# Mutating a nanobody against a barstar family protein

The target was a barstar family protein from Providencia stuartii.

Target sequence: MISKKKIVIDCTHISDIPSLYCLLGEAFFGWKGYIGSNLDALDDSLINIKSNGKKITFLNSNILIKNIDTTKNIKKYSESYISILTDIFSKHGFCVELH

Starting nanobody, numbered sequentially along the chain: QVQLVESGGGLVQPGGSLRLSCAASGSSFGFIEMGWYRQAPGEQRESVASMTYTGKTDYADSVKGRFTISRDNAKNTVALQMNSLKPEDTAVYYCHAVLIDNNKVLQYWGQGTQVTVSS

This is the structural model for those sequences.
């Protein structure tokens, strides 16, 4: 399990929801790591992780918003997904920063 | 495919209460938002109340303080407690849910349940 004080997610290469979860899984569990593929699965996975106030930093988070829903979506839903994502981490004791 | 099923509508006197319930069936992976809309005859469908996955709520001004939305993410259900009902609340009430899947915003609507407030 990751013992780092800080987890950094570089959103530059996130093109869709699956790639977001791939990066999250890798950040938490290393190569080929899996933390879920949707909000419910992520929420469940975090139950078993001891956060102890660890920081999660999302770099270039505007790219994440831009790319989550690029076809016909209203911007508020993309921001709502990211807000929900950060709230889930915060609920489980992580300190979340969007840069 | 996701299907939303409403229940709890009916006829009630002014000042009365009703509780609407909506259950989502099929594959569900965490609705980012669930809520209630209503439509009276000859009017446009309007938002009544909504709740995000993490519990953030929004209410129409006309129902604030009288209606309370609640949500159970594990069961994919949303409920609307409607107190102090007025004739103006008479409408068909629709359950609404929003999912983001494969980078698409997907919206689902129930068939509607009639609420009638009449003496």
């Amino acid at each position: 399990m990751i013992s780092k004080k800080k987890i950094v997610i570089d959103c530059t290469h996130i093109s869709d929801i699956p790639s977001l979860y791939c990066l999250l899984g890798e950040a938490f569990f290393g190569w080929k790591g899996y933390i879920g593929s949707n909000l419910d699965a992520l929420d469940d996975s975090l139950i078993n992780i001891k956060s102890n106030g660890k920081k999660i930093t999302f770099l270039n988070s505007n790219i994440l918003i831009k790319n989550i829903d690029t076809t016909k979506n209203i911007k508020k839903y993309s921001e709502s997904y990211i807000s929900i994502l950060t709230d889930i981490f915060s609920k489980h004791g992580f300190c979340v920063e969007l840069h | 495919q996701v299907q939303l099923v409403e229940s709890g509508g009916g006829l009630v006197q002014p000042g009365g209460s009703l509780r609407l319930s909506c259950a989502a069936s099929g594959s569900s992976f965490g609705f980012i938002e669930m809520g209630w809309y209503r439509q009276a005859p000859g009017e446009q469908r309007e938002s009544v109340a909504s709740m995000t996955y993490t519990g953030k709520t929004d209410y129409a001004d006309s129902v604030k303080g009288r209606f309370t939305i609640s949500r159970d993410n594990a069961k994919n259900t949303v409920a609307l407690q409607m107190n102090s009902l007025k004739p103006e609340d008479t409408a068909v009430y629709y359950c609404h849910a929003v999912l983001i899947d494969n980078n698409k915003v997907l919206q689902y609507w129930g068939q509607g349940t009639q609420v009638t407030v009449s003496s």

All structures and outcomes here were computed rather than measured, and real binding may differ.

1. Grafting F29S+I32V onto the starting nanobody, the first template, loosened its predicted grip. In CDR1, F29 had grazed target N38, L39 and D40, while I32 had rested against target I84. With both side chains smaller, no reliable binding position emerged.

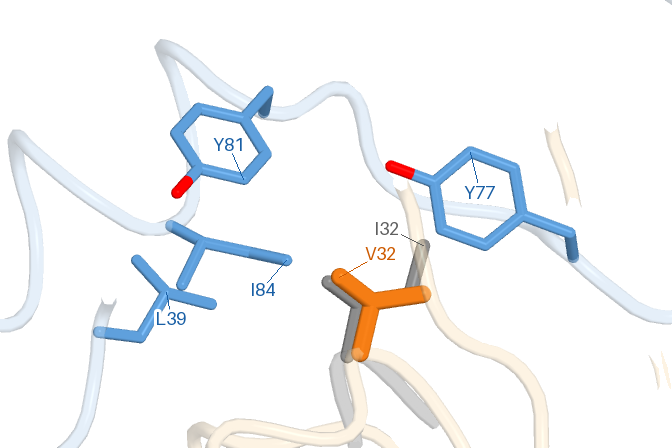
I32V near target L39, Y77, Y81 and I84, with the old side chain gray, the new one orange and target residues blue. Dashes in these pictures mark polar contacts in a single prediction; a bond that most other predictions lack is treated as absent in the text.

2. F29S+I32V+D58E+V105A seemed to enhance predicted affinity greatly, and became the template. The nanobody shifted: S29 packed against target L39 and D40 and hydrogen-bonded to D40, while V32 nestled against target Y77, S80 and Y81. Binder E33 gained a hydrogen bond to target Y77, and binder Y53 traded target L39 and D40 for S80 and S83. Only D58E in CDR2 and V105A in CDR3 separated this variant from the first, yet position 58 made no lasting contact and 105 only faint ones, so their contacts did not explain the difference.

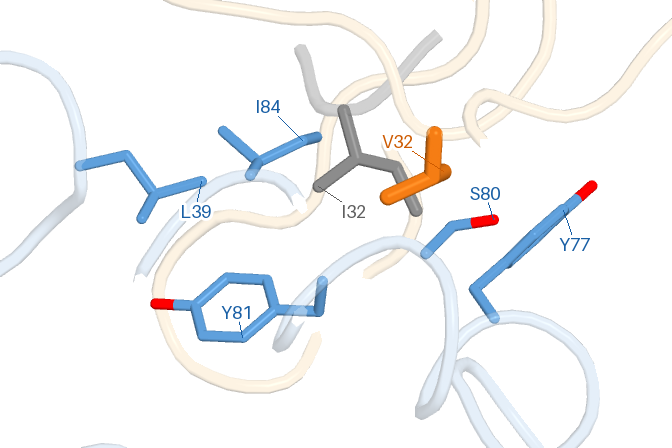
I32V among target L39, Y77, S80, Y81 and I84.

3. For S28R+F31L, the predicted call was no difference. In CDR1, S28 had bonded to target D40 through its backbone. R28 still engaged D40 and added salt bridges to target D43 and D44, a natural match of charges that brought no net gain. Binder position 31 only brushed target I84, before and after. The template stayed.

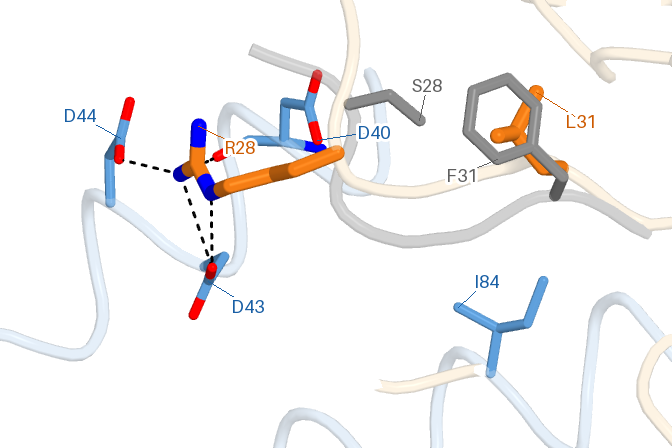
S28R+F31L beside target D40, D43, D44 and I84.

4. Adding S27L+V98G+I100S+N103S sharply weakened the modelled grip, leaving no dependable pose. S27 had been peripheral, but the other three were CDR3 contacts: V98 lay against target Y77, I100 against target I74, Y77 and Y81, and N103 bonded to the backbone of target I17. Stripping hydrophobic bulk from the tyrosines was a plausible cause, though no mutation was isolated.

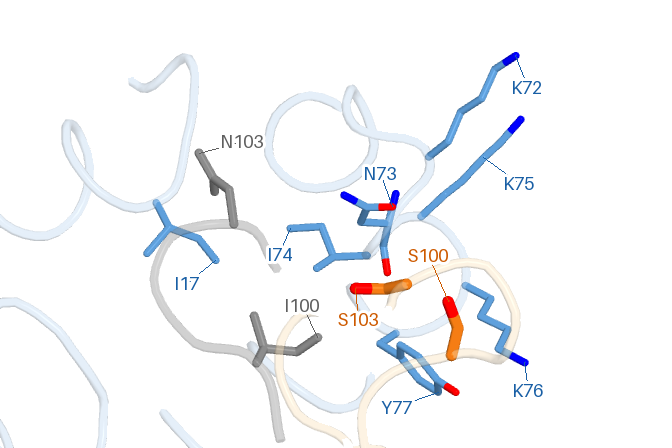
N103S+I100S laid onto the template's pose, near target I17, I74 and Y77.

5. S28E+S29T appeared to diminish predicted affinity severely. Both CDR1 serines had bonded to target D40. Now E28 had no stable contact and T29 leaned on target N38 instead. The nanobody moved, V32 slipping back to target I84 and E33 losing its bond to target Y77. Glutamate may have been repelled by the target's aspartates, although the branched threonine could also have contributed.

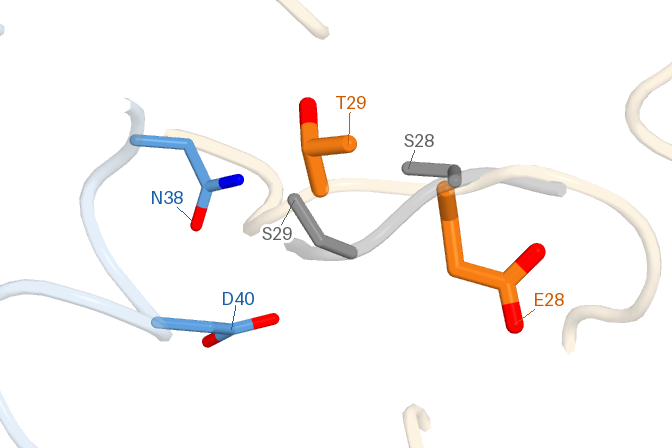
S29T+S28E near target N38 and D40, with the old binder laid onto the new pose.

6. N102G+A105V came out about level in the prediction, and was not kept. Both sites lay in CDR3. N102 had grazed target S37, and G102 grazed S37 and I17. V105 packed against target I74, which alanine had only skimmed, but binder I100 lost its own contact with I74. One hydrophobic contact had apparently replaced another.

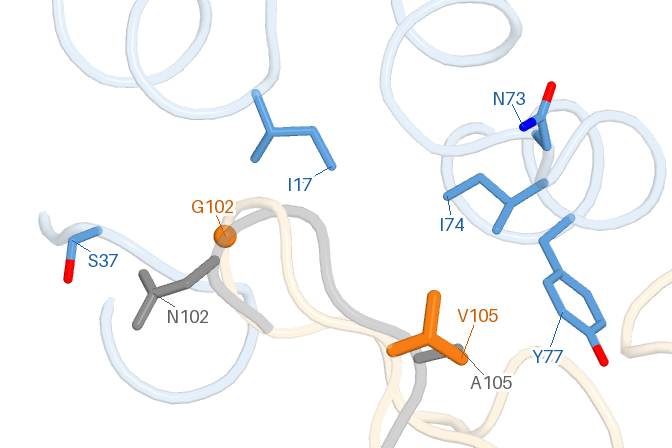
A105V+N102G near target I17, S37, N73, I74 and Y77.

7. Putting S27H+S29Y on the template left its expected grip essentially unchanged. H27 lost serine's faint touch on target D40. Y29 gave up the hydrogen bonds to D40 but spread across target L39, D40, I84 and I88, so added packing may have paid for the missing bonds. Elsewhere, binder N103 gained packing on target I17 and V32 lost target Y81. The serines stayed.

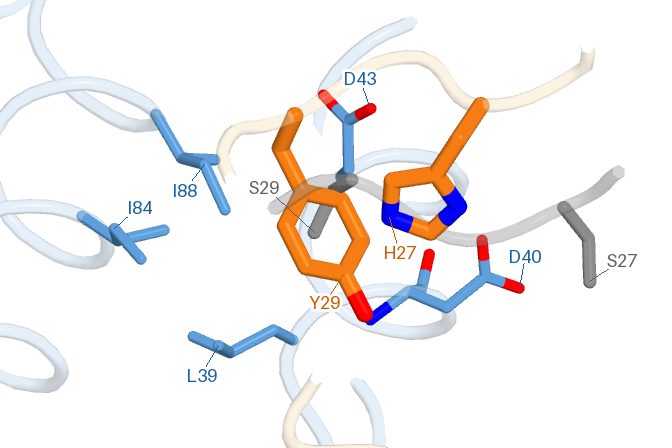
S29Y+S27H beside target L39, D40, D43, I84 and I88.

8. G30T+I100A seemed to cut predicted affinity drastically, and no trustworthy pose remained. Alanine was probably too short to cover target I74, Y77 and Y81 as I100 had, echoing variant 4. G30 had hardly touched target I84, but replacing a glycine can restrict a loop's shape, so CDR1 may have suffered too.

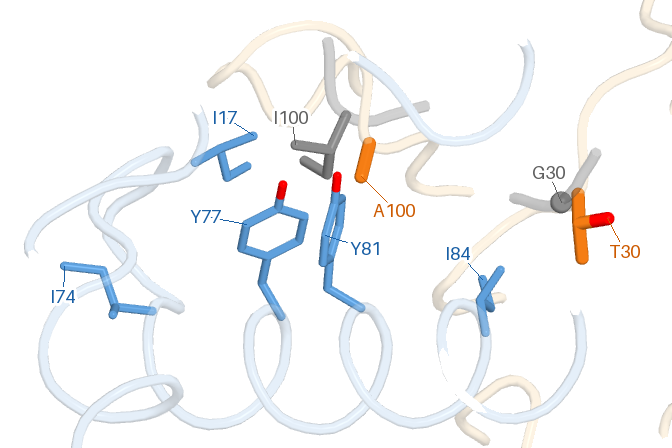
I100A+G30T near target I17, I74, Y77, Y81 and I84.

9. The computed call on S28K+V32Y was much worse, with no convincing placement. S28 had made a backbone bond to target D40, and since arginine had been tolerated there, lysine was the less likely culprit. V32 had fitted against Y77, S80 and Y81 on a target helix, where a tyrosine ring probably lacked room.

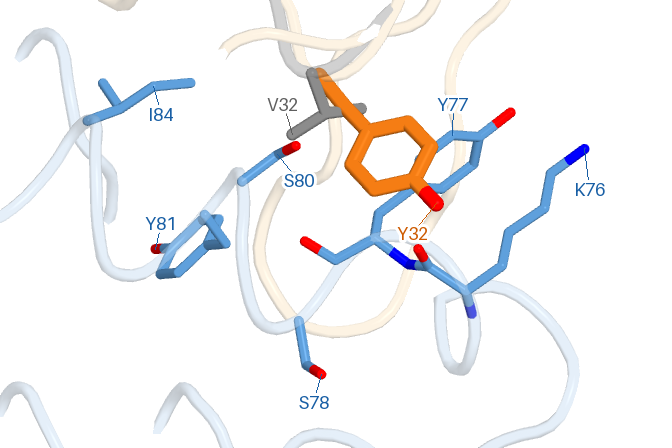
V32Y laid onto the template's pose, beside target Y77, S80, Y81 and I84.

10. Grafting L99Q+N102G onto the template improved its predicted grip, and this variant became the new template. In CDR3, L99 had made no lasting contact, whereas Q99 just reached target D40. G102 brushed target I17, P18 and I74 instead of S37. Such light contacts explained little. Glutamine may have suited the acidic surroundings, or glycine may have eased the loop's turn, though N102G had brought no gain when paired with A105V.

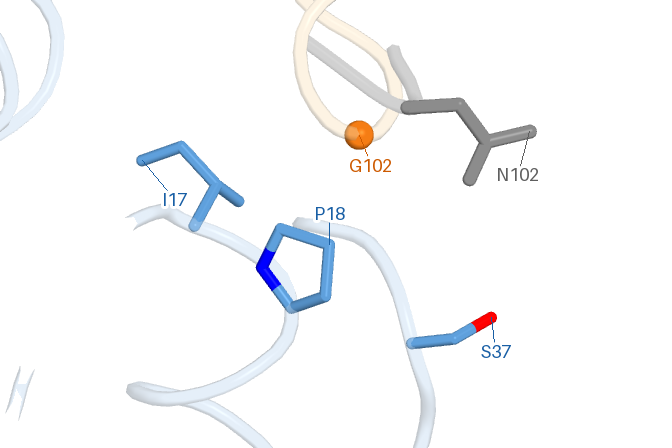
N102G near target I17, P18 and S37.

11. E33K+T52N appeared to reduce modelled affinity greatly. In CDR1, E33 had formed a salt bridge with target K76, and had packed against and bonded to target Y77. K33 paired with target E79 instead, in a shifted pose where binder S27 and S28 lost their bonds to target D40 and D43. Position 52 in CDR2 touched only lightly either way, making the charge reversal the likelier cause.

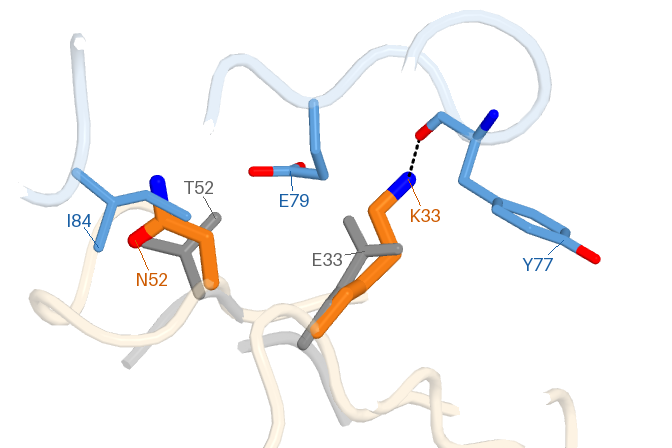
E33K+T52N near target Y77, E79 and I84, with the old binder laid onto the new pose.

12. For Y53V+N103L, the predicted verdict was far worse, with no reliable pose. In CDR2, Y53 had stretched along target S80, S83, I84 and D87, hydrogen-bonding to S80 and D87. In CDR3, N103 had bonded to target D16 and the backbone of I17. Valine lacked tyrosine's reach and hydroxyl, and leucine lacked asparagine's amide, so either loss could have been responsible.

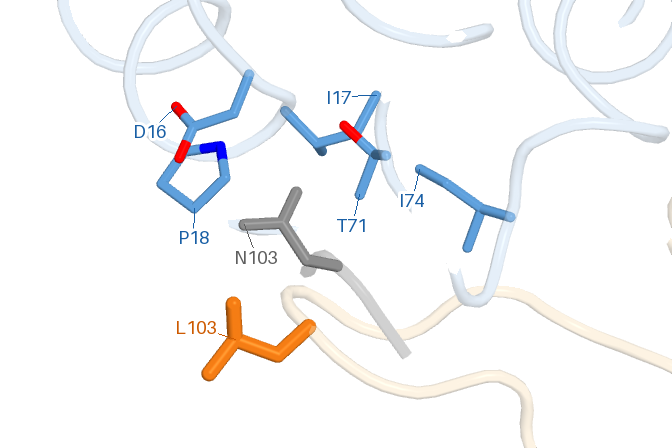
N103L laid onto the template's pose, near target D16, I17, P18, T71 and I74.

13. Introducing S29G+E58D+D101R+A105V loosened the computed grip. G29 kept only the backbone bond to target D40, losing serine's packing and other bond, while binder position 58 still made no steady contact. In CDR3, R101 swapped aspartate's hydrogen bond to target N38 for packing there and a salt bridge to D40, and V105 pressed against target N73 and I74. Binder N103, however, lost its bonds to target D16 and I17, which may have outweighed those gains.

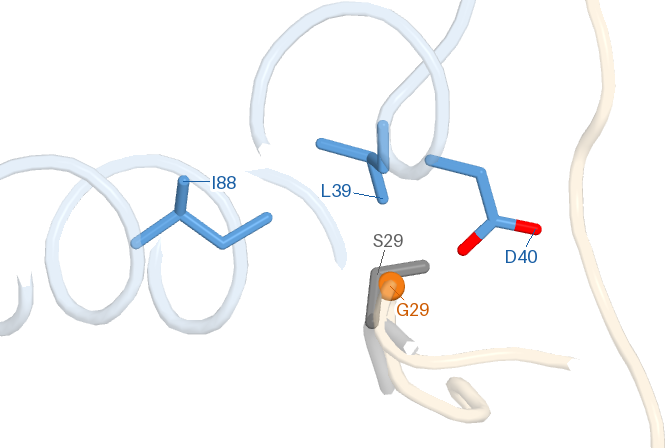
S29G beside target L39, D40 and I88.

14. Y53E+K104M seemed to lower predicted affinity steeply, and no credible pose was found. K104 in CDR3 had only skimmed target I74, so suspicion fell on position 53. Glutamate removed the ring that had covered target I84 and would have brought negative charge near target D87.

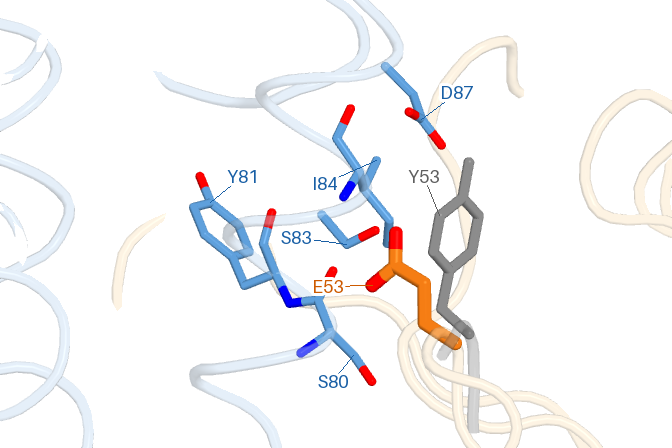
Y53E laid onto the template's pose, beside target S80, Y81, S83, I84 and D87.

15. G30D+Y53D+G102N+N103L drew a much worse predicted call, again without a dependable pose. Both binder glycines had made only light contacts, G30 with target I84 and G102 with target I17, P18 and I74. The clearer losses were Y53's hold on the target helix and N103's bonds to target D16 and I17, the same two sites altered in variant 12. Their separate costs remained unknown.

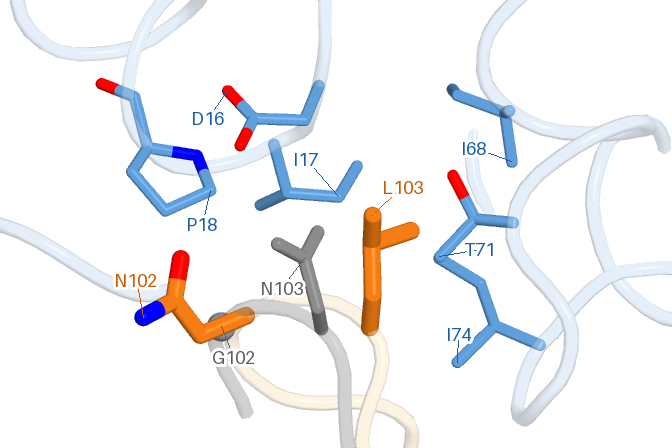
N103L+G102N laid onto the template's pose, near target D16, I17, P18, T71 and I74.

16. Grafting Q99L+D101R+K104P+A105V, all in CDR3, onto the template weakened its expected grip. L99 and P104 lost the faint touches their predecessors had made on target D40 and I74. R101 again exchanged the bond to target N38 for a salt bridge with D40, and V105 packed against target T71. As in variant 13, which shared D101R+A105V, binder N103 let go of target D16 and I17, suggesting that one or both of those mutations disturbed the loop.

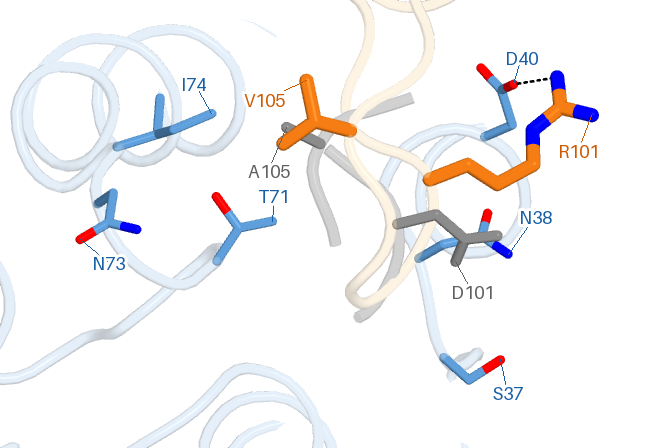
D101R+A105V near target N38, D40, T71, N73 and I74.

The best design was variant 10, carrying F29S+I32V+D58E+L99Q+N102G+V105A. It had a confidently modelled interface and was predicted to bind far better than the starting nanobody.

Final sequence: QVQLVESGGGLVQPGGSLRLSCAASGSSSGFVEMGWYRQAPGEQRESVASMTYTGKTEYADSVKGRFTISRDNAKNTVALQMNSLKPEDTAVYYCHAVQIDGNKALQYWGQGTQVTVSS

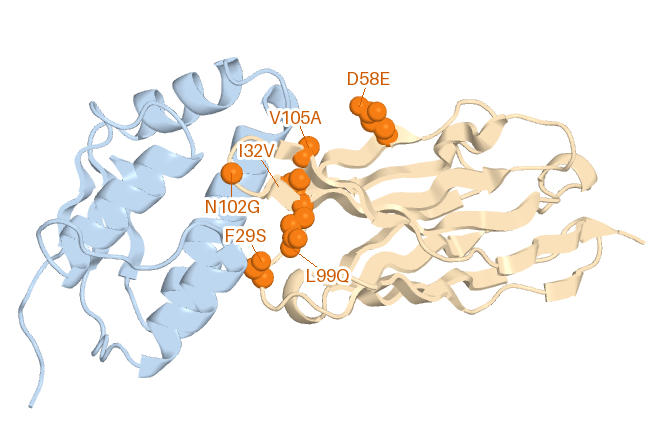
The final complex, with the target pale blue, the binder pale orange and side chains that differ from the start as orange spheres.

Because mutations always came in groups, the lessons for single positions were inferences. The predictions favored hydrophobic cover for target Y77 and Y81, supplied by a compact V32 and by I100, with V98 also against Y77. They favored an acidic E33 facing target K76, and a tyrosine at binder 53 lying along target S80 to D87. Polar partners held the edges: serines at binder 27 to 29 for target D40 and D43, D101 for target N38, and N103 for target D16 and I17. Arginine at 28 and tyrosine at 29 were tolerated.

The predictions disfavored variants that shrank binder I100, enlarged V32, replaced Y53 or N103, reversed the charge at 33 or 101, or put an acid at 28 beside the target's aspartates. No variant that introduced a salt bridge came out ahead, so they favored preserving the existing contacts across all three loops over adding charge pairs.